# Shaping a nanobody against a HicB-like antitoxin

The surface this nanobody covers is one face of a helix and its neighboring loops, where aromatic and aliphatic side chains lie among charged ones. It belongs to a HicB-like antitoxin domain-containing protein from Methylomicrobium, and the sequence may represent just one domain. All structures and shifts in binding described here come from computation, and none has been checked by experiment.

Target: MKYVAIIEPTNKGFSAYSPDIPGYIAKGVTEESAKDALKEAISYHIEKLREVGLDIPRSYCRAETIDIAT

Starting nanobody: QVQLQESGGGLVQAGGSLRLSCAASGNTDSIISNGWYRQAPGKEREFVAGIFGLLTYYADSVKGRFTISRDNAKNTVYLQMNSLKPEDTAVYYCAADVRGASGPYWGQGTQVTVSS

In silico complex, binder last:
């Protein structure tokens, strides 16, 4: 299963979040480490939800770039 | 390392309400998600409610009656329990899932007793 990740630069590195998992933000000193922290948190949460027999968050968001006329 | 302290338990009549609190201290930035579990005498500990970011989850037995919420500024998670039933009588534990840990951190528990 796949979730869209948004990576943002910060003063001390990068943050990562998924639009399908609102309110959780992972951090890392590099883009890769921020993404990996997000992946680890989501994976752990999904495993816990399955252990207690609950539905996992729906993955339906898509990210696209849009051309803006200038 | 994270420390969790529950409060707000007590004795209440059926149909009443209680609000539990779980204050977190220590390395709270490493907390991924929070939850509430309960254990009645002679029964296994069971999941009650969880929160991950803004997403909330509930056991079927408490849906519509219990609400989990989080105040990030206070590092505190709440469980609002309404329309309480004698079957809700248990020790309630808060839990925090922490990045890199092999399992959740647990509080010491708070007793909730619902009389008929």

Numbering runs sequentially along each chain rather than following an antibody scheme. At the start, the nanobody's CDR1 meets target Tyr24, Ala41 and Lys48, while CDR2 covers the Ile21 to Tyr24 loop and the helix around His45. Framework Phe47 rests on target Val52 and Leu54, and CDR3 reaches target Tyr44 and Lys48. Each trial mutates the parent sequence, meaning the best nanobody so far, and is compared with it.

## Trial 1

What happens when S33E in CDR1 is combined with L54E in CDR2?

The pair is expected to enhance affinity and enters the parent sequence. Ser33 hydrogen-bonded to target Lys48, whereas the longer Glu33 packs against target His45 and hydrogen-bonds to it. At binder position 54, a backbone hydrogen bond shifts from target Pro22 to Gly23. Neither mutation can be credited alone.

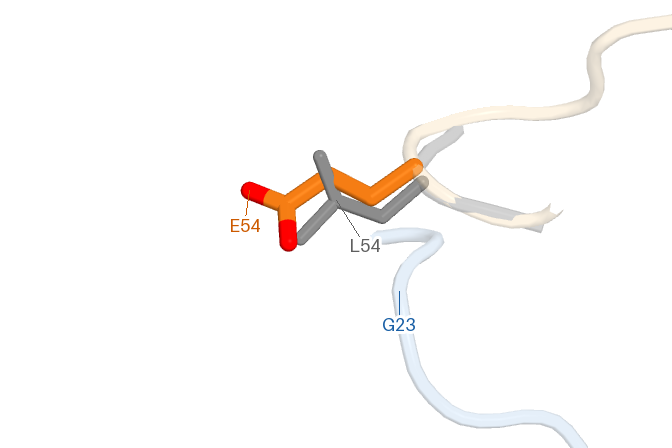
L54E beside target Gly23, with the old binder overlaid on the new pose and, as in all close-ups, the old side chain gray, the new one orange and target residues blue. Only one of the repeated predictions is pictured each time, with dashes for its possible hydrogen bonds; the text goes by what most predictions agree on, which may be fewer bonds.

## Trial 2

How does the nanobody fare with F52S in CDR2 and D97L in CDR3?

The combination is predicted to be severely damaging, and no reliable pose emerges. Binder Phe52 packed against target Ile21, Tyr24, Ala41 and His45, and binder Asp97 formed a salt bridge with Lys48. Serine probably cannot fill the ring's space, and leucine has no charge to offer.

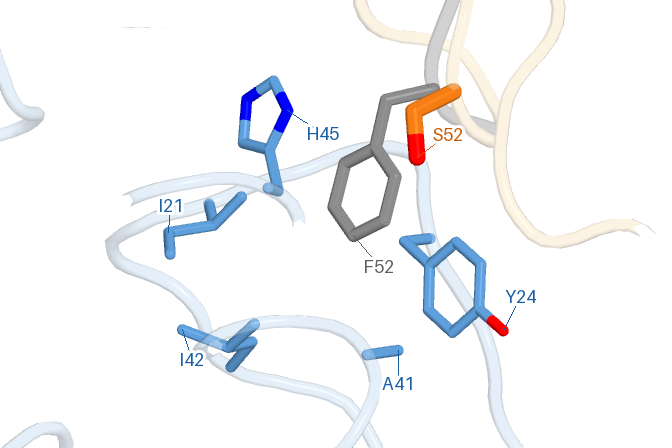
F52S overlaid on the earlier pose, with target Ile21, Tyr24, Ala41 and His45.

## Trial 3

What does Y57H in CDR2 do?

It is expected to reduce affinity. Binder Tyr57 lay across target His45, Leu49 and Leu54. Histidine adds a hydrogen bond to His45 but no longer reaches Leu54, suggesting that coverage of this nonpolar patch matters more than the new bond.

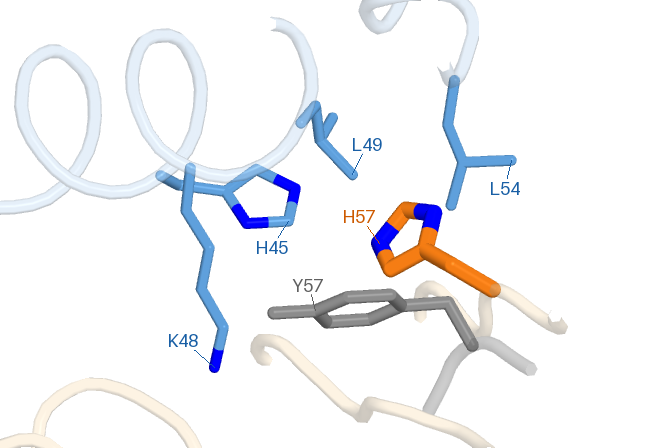
Y57H with target His45, Leu49 and Leu54.

## Trial 4

What follows from G53H in CDR2 together with D97W?

Affinity is expected to fall. Binder Gly53 only grazed target Gly23 and Tyr24, while histidine packs on Tyr24. Trp97 lies against target Lys48 but cannot keep the aspartate's salt bridge. In CDR1, Ile32 leaves target Ala41 and Glu33 leaves His45 for Tyr44 and Lys48, so the added bulk may displace the loop.

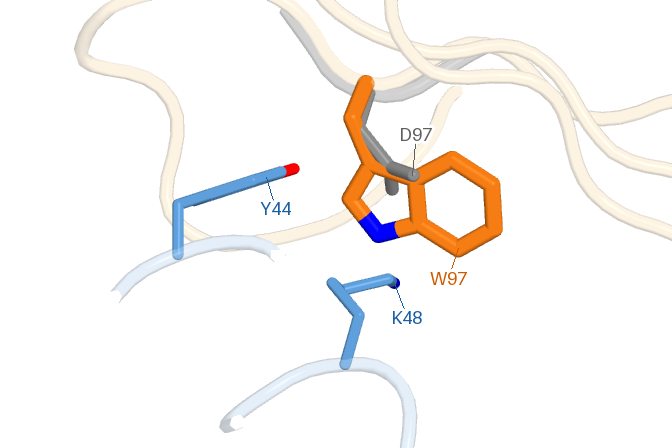
D97W with target Tyr44 and Lys48, the old binder overlaid on the new pose.

## Trial 5

How do F52V and E54R, both in CDR2, affect the design?

They are predicted to be highly damaging, leaving the binding geometry uncertain. Valine is much smaller than the ring that spanned target Ile21 to His45, and arginine reverses the binder's charge beside target Gly23. Either could be responsible.

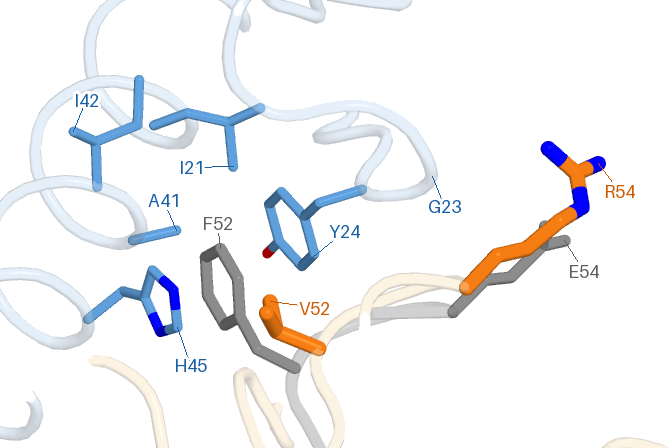
F52V and E54R with target Ile21, Gly23, Tyr24 and His45.

## Trial 6

What if D97W is paired with R99H, also in CDR3?

A large reduction in affinity is expected. The salt bridges from binder Asp97 to target Lys48 and from binder Arg99 to target Glu40 both disappear. His99 hydrogen-bonds to target Tyr24 and Glu40, and binder Glu33 takes up Lys48, but these substitutes apparently fall short.

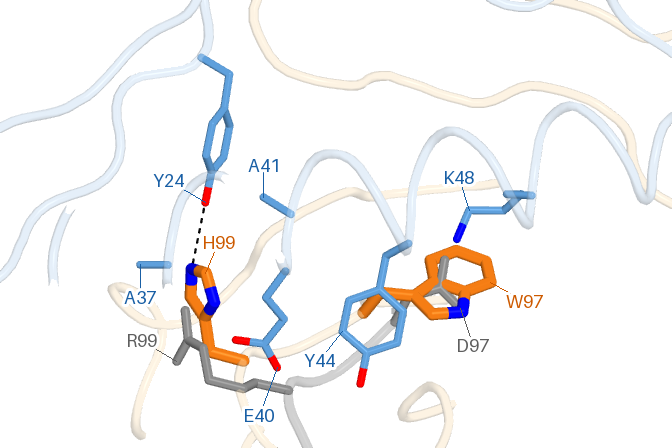
R99H and D97W with target Tyr24, Glu40, Tyr44 and Lys48.

## Trial 7

What is the effect of F52L with E54Y?

This pair is predicted to be damaging. Binder Leu52 holds on to target Tyr24 and His45 but loses Ile21 and Ala41, which may leave the site underfilled. Binder Tyr54 makes the same backbone bond and packing with target Gly23 as glutamate, so its ring finds no new partner.

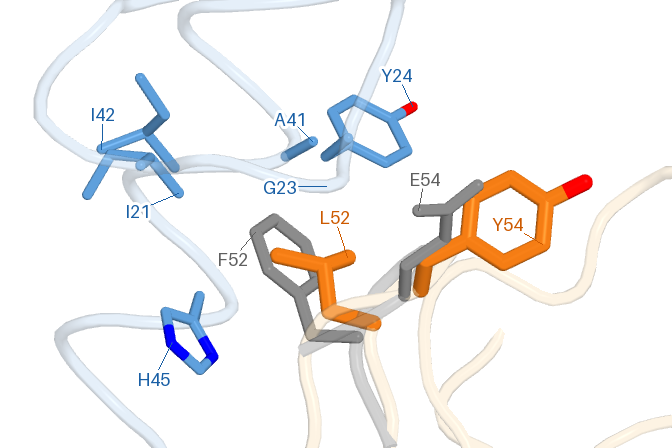
F52L and E54Y with target Ile21, Gly23, Tyr24, Ala41 and His45.

## Trial 8

How does G53M perform alongside R99N?

Together they are expected to reduce affinity sharply. Binder Met53 packs on target Tyr24, but the short, neutral Asn99 loses arginine's salt bridge to target Glu40 and makes no lasting contact. As with His53, CDR1 lets go of target Ala41 and His45. Both crowding and lost charge pairing are plausible causes.

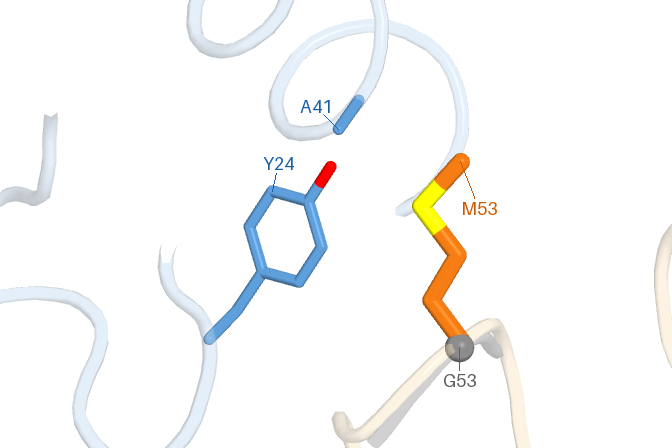
G53M with target Tyr24 and Ala41, the old binder overlaid on the new pose.

## Trial 9

What results from I32L in CDR1 plus the reversion E54L?

The outcome is predicted to be strongly damaging. Binder Ile32 touched target Ala41 and Tyr44, whereas the differently branched leucine keeps only Tyr44. Binder Leu54 returns its backbone bond to target Pro22, and Arg99 loses its salt bridge with target Glu40. These modest shifts only partly explain so large an effect.

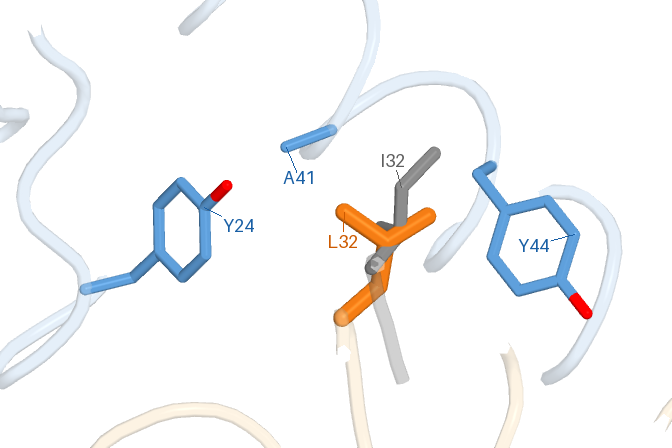
I32L with target Tyr24, Ala41 and Tyr44.

## Trial 10

What does F52Y do on its own?

It is expected to reduce affinity greatly, and the complex cannot be modelled with confidence. Tyrosine adds only a hydroxyl to the binder's ring. The largely nonpolar site between target Ile21, Tyr24, Ala41 and His45 may lack room or a partner for that group.

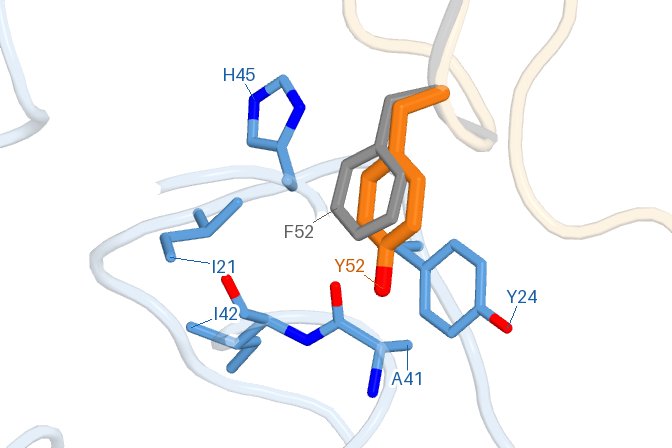
F52Y overlaid on the earlier pose, with target Ile21, Tyr24, Ala41 and His45.

## Trial 11

How do the adjacent CDR2 mutations G53V and E54N fare?

They are predicted to be very damaging. Binder Val53 gains packing on target Tyr24, but Asn54 loses the backbone bond to target Gly23 and hardly reaches it. The binder's Ile32 contact with Ala41 and Arg99 salt bridge with Glu40 also vanish, suggesting a disturbance that spreads beyond CDR2.

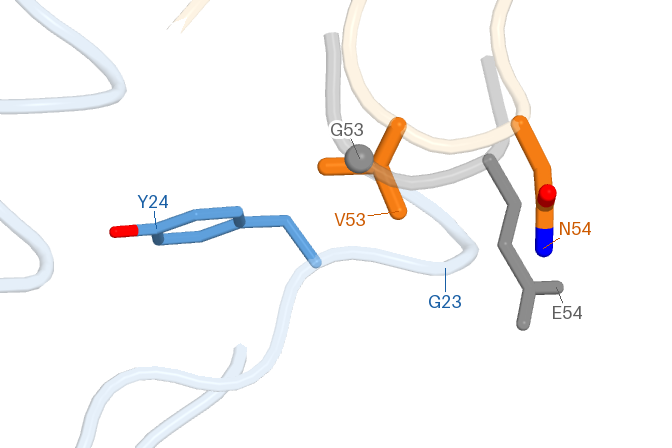
G53V and E54N with target Gly23 and Tyr24.

## Trial 12

What happens when Y57R accompanies R99Y?

Affinity is expected to drop steeply, with no dependable pose to inspect. The binder would now present a charge to target Leu49 and Leu54, where a ring packed, and a neutral ring to target Glu40, where a salt bridge formed. Both look like chemical mismatches.

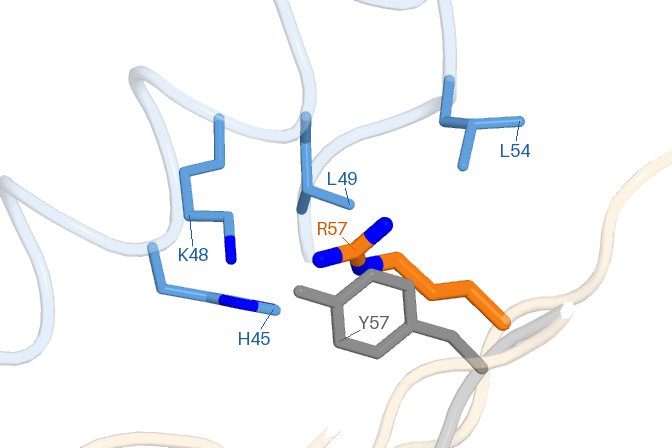
Y57R with target His45, Lys48, Leu49 and Leu54.

## Trial 13

What comes of combining E33Y with F52I?

The pair is predicted to be severely damaging, and the nanobody's placement becomes uncertain. Tyrosine replaces the binder glutamate that hydrogen-bonded to target His45, while isoleucine replaces the ring packed against that same histidine. This trial cannot separate their effects.

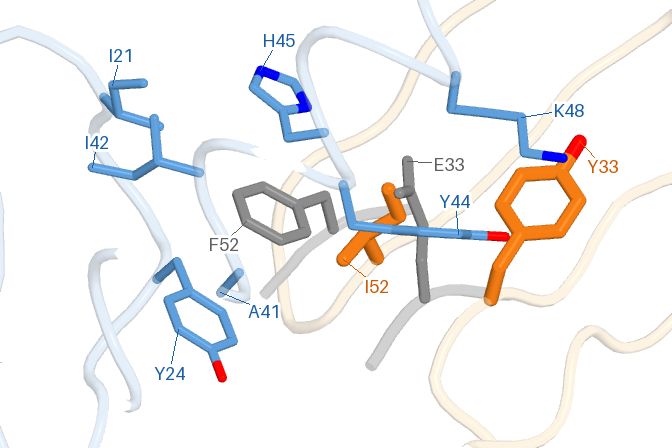
F52I and E33Y with target Ile21, Tyr24, Tyr44 and His45.

## Trial 14

How does Y57L compare with the parent sequence?

It is expected to reduce affinity. Leucine touches target His45, Leu49 and Leu54 just as tyrosine did, so the contacts do not explain the result. A broad, flat ring may simply cover them better.

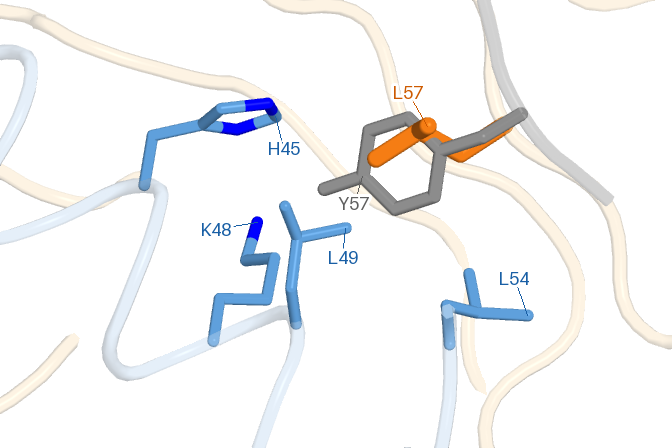
Y57L with target His45, Leu49 and Leu54.

## Trial 15

What do E33W and G53N do together?

A major loss of affinity is expected. Binder Trp33 gives up the hydrogen bond to target His45 and lies on Lys48 and Leu49 instead. Binder Asn53 bonds to the backbone of target Gly23, but Glu54 loses its own bond there. Binder Ile32 and Phe52 both leave target Ala41, hinting at a looser fit.

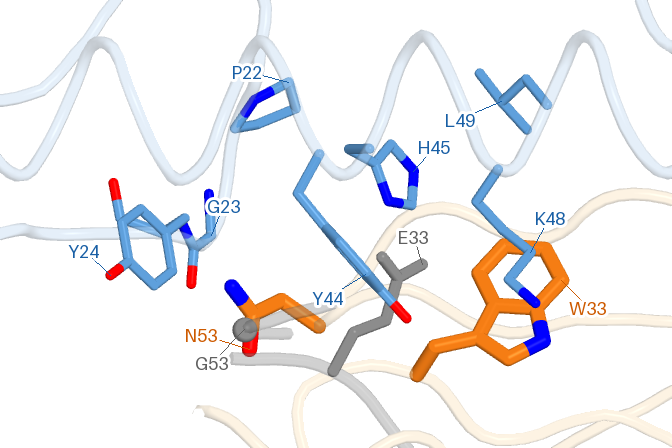
E33W and G53N with target Gly23, Tyr24, His45, Lys48 and Leu49.

## Trial 16

What is the effect of G53S alone?

It is predicted to be highly damaging. Binder Ser53 hydrogen-bonds to the backbone of target Gly23 and packs on Tyr24, so the contacts offer no explanation. The loop may need a backbone shape that only glycine adopts easily, which would fit every replacement tried here.

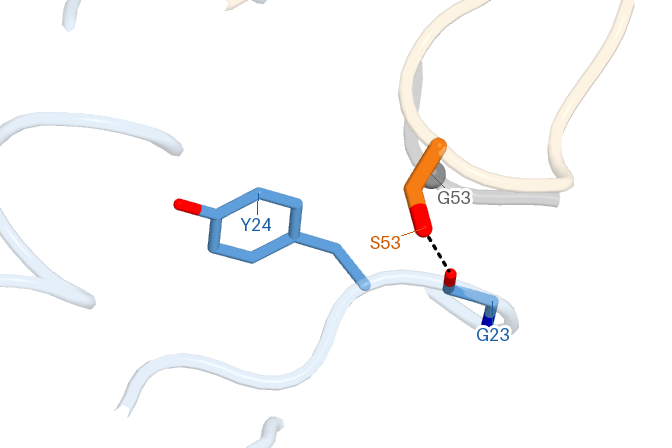
G53S with target Gly23 and Tyr24.

## Trial 17

What does P104D in CDR3 do?

It is predicted to be advantageous and joins the parent sequence. Binder Pro104 had no lasting contact, whereas aspartate takes over the salt bridge to target Lys48 from Asp97. Binder Tyr37 also gains packing on target Val52. The new pairing may be better placed, enough to outweigh the nearby negative charge of target Glu51.

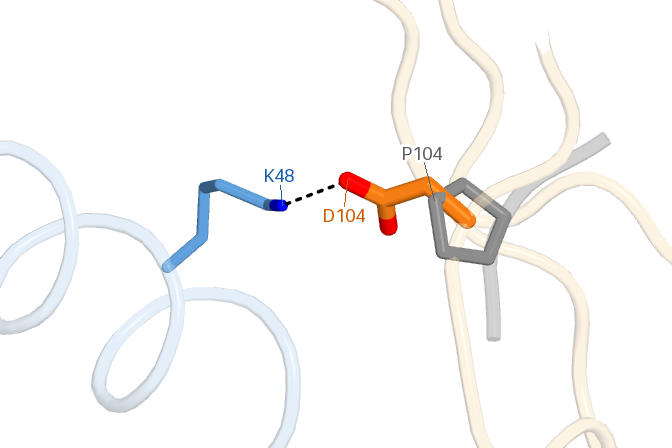
P104D with target Lys48.

## Trial 18

How does F52I fare when paired with D97G?

The pair is expected to enhance affinity and is carried forward. Binder Ile52 keeps target Ile21, Tyr24 and His45, though not Ala41. Asp97 packed on target Tyr44, which glycine scarcely touches, and its charge may be dispensable now that Asp104 serves Lys48. Binder Ile32 gains target Tyr24, Glu33 gains Tyr44, and Glu54 moves its backbone bond to Pro22. Neither mutation is isolated, but the contrast with trial 13 suggests that Ile52 depends on its context.

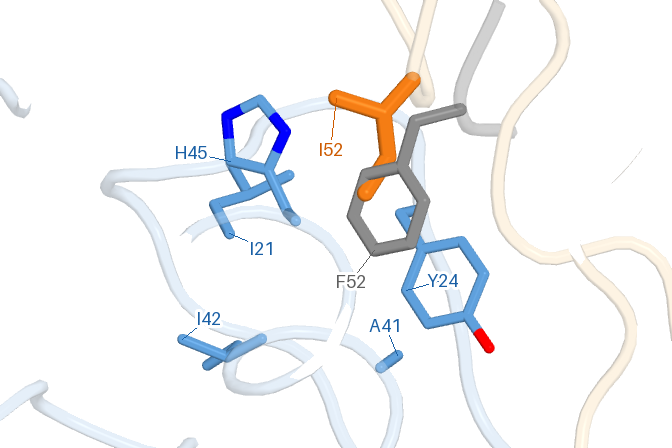
F52I with target Ile21, Tyr24, Ala41 and His45.

## Trial 19

What does L55M in CDR2 change?

It is predicted to be tolerated, with essentially no change, and the parent sequence stays as it is. Methionine packs on target Ile21 and Pro22 as leucine did, so either nonpolar side chain seems to suffice.

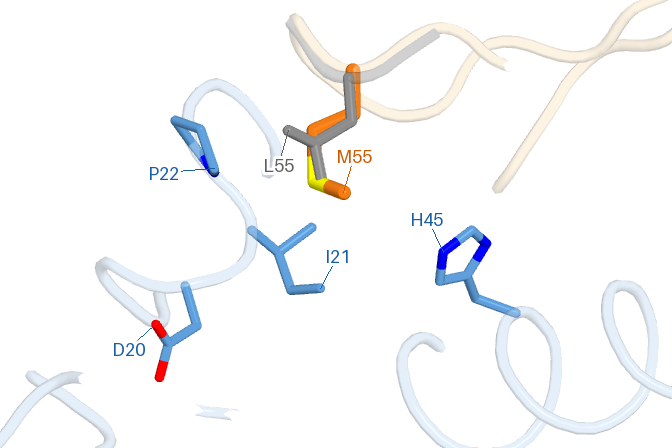
L55M with target Ile21 and Pro22.

## What this target wants from a binder

The best design comes from trial 18 and carries S33E, F52I, L54E, D97G and P104D. Its interface is modelled with confidence, and it is expected to bind far better than the starting nanobody.

Final nanobody: QVQLQESGGGLVQAGGSLRLSCAASGNTDSIIENGWYRQAPGKEREFVAGIIGELTYYADSVKGRFTISRDNAKNTVYLQMNSLKPEDTAVYYCAAGVRGASGDYWGQGTQVTVSS

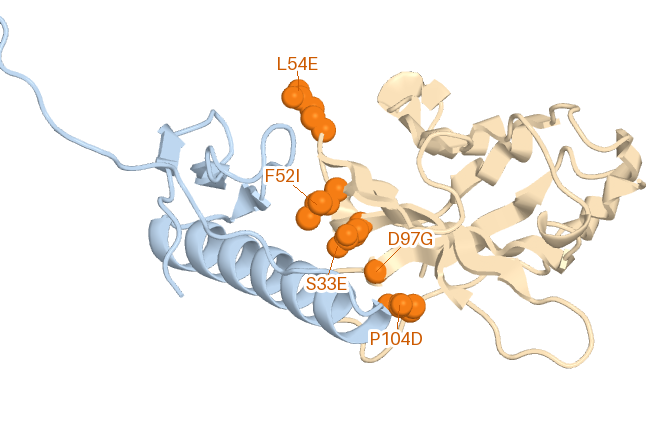
The final complex, with the target pale blue, the binder pale orange and side chains that differ from the start as orange spheres.

The predictions favor nonpolar packing across the helix and adjoining loops. Binder Ile32 covers target Tyr24, Ala41 and Tyr44, and position 52 suits phenylalanine or, in the final context, isoleucine. Leucine or methionine at 55 covers target Ile21 and Pro22. Tyrosine is preferred at 57, over target His45, Leu49 and Leu54, next to the patch held by the binder's unmutated Phe47.

Around this core, they favor binder Glu33 at target His45, Asp104 at Tyr44 and Lys48, and Arg99 beside Glu40, although Glu33 and Arg99 were never varied alone. Binder Glu54 holds the target loop through a backbone bond, and position 97 can be glycine once Asp104 is present.

They argue against any side chain at binder position 53, a hydroxyl on the ring at 52, a smaller residue at 57, and leaving target Lys48 without an acidic partner. An extra hydrogen bond does not by itself improve predicted binding.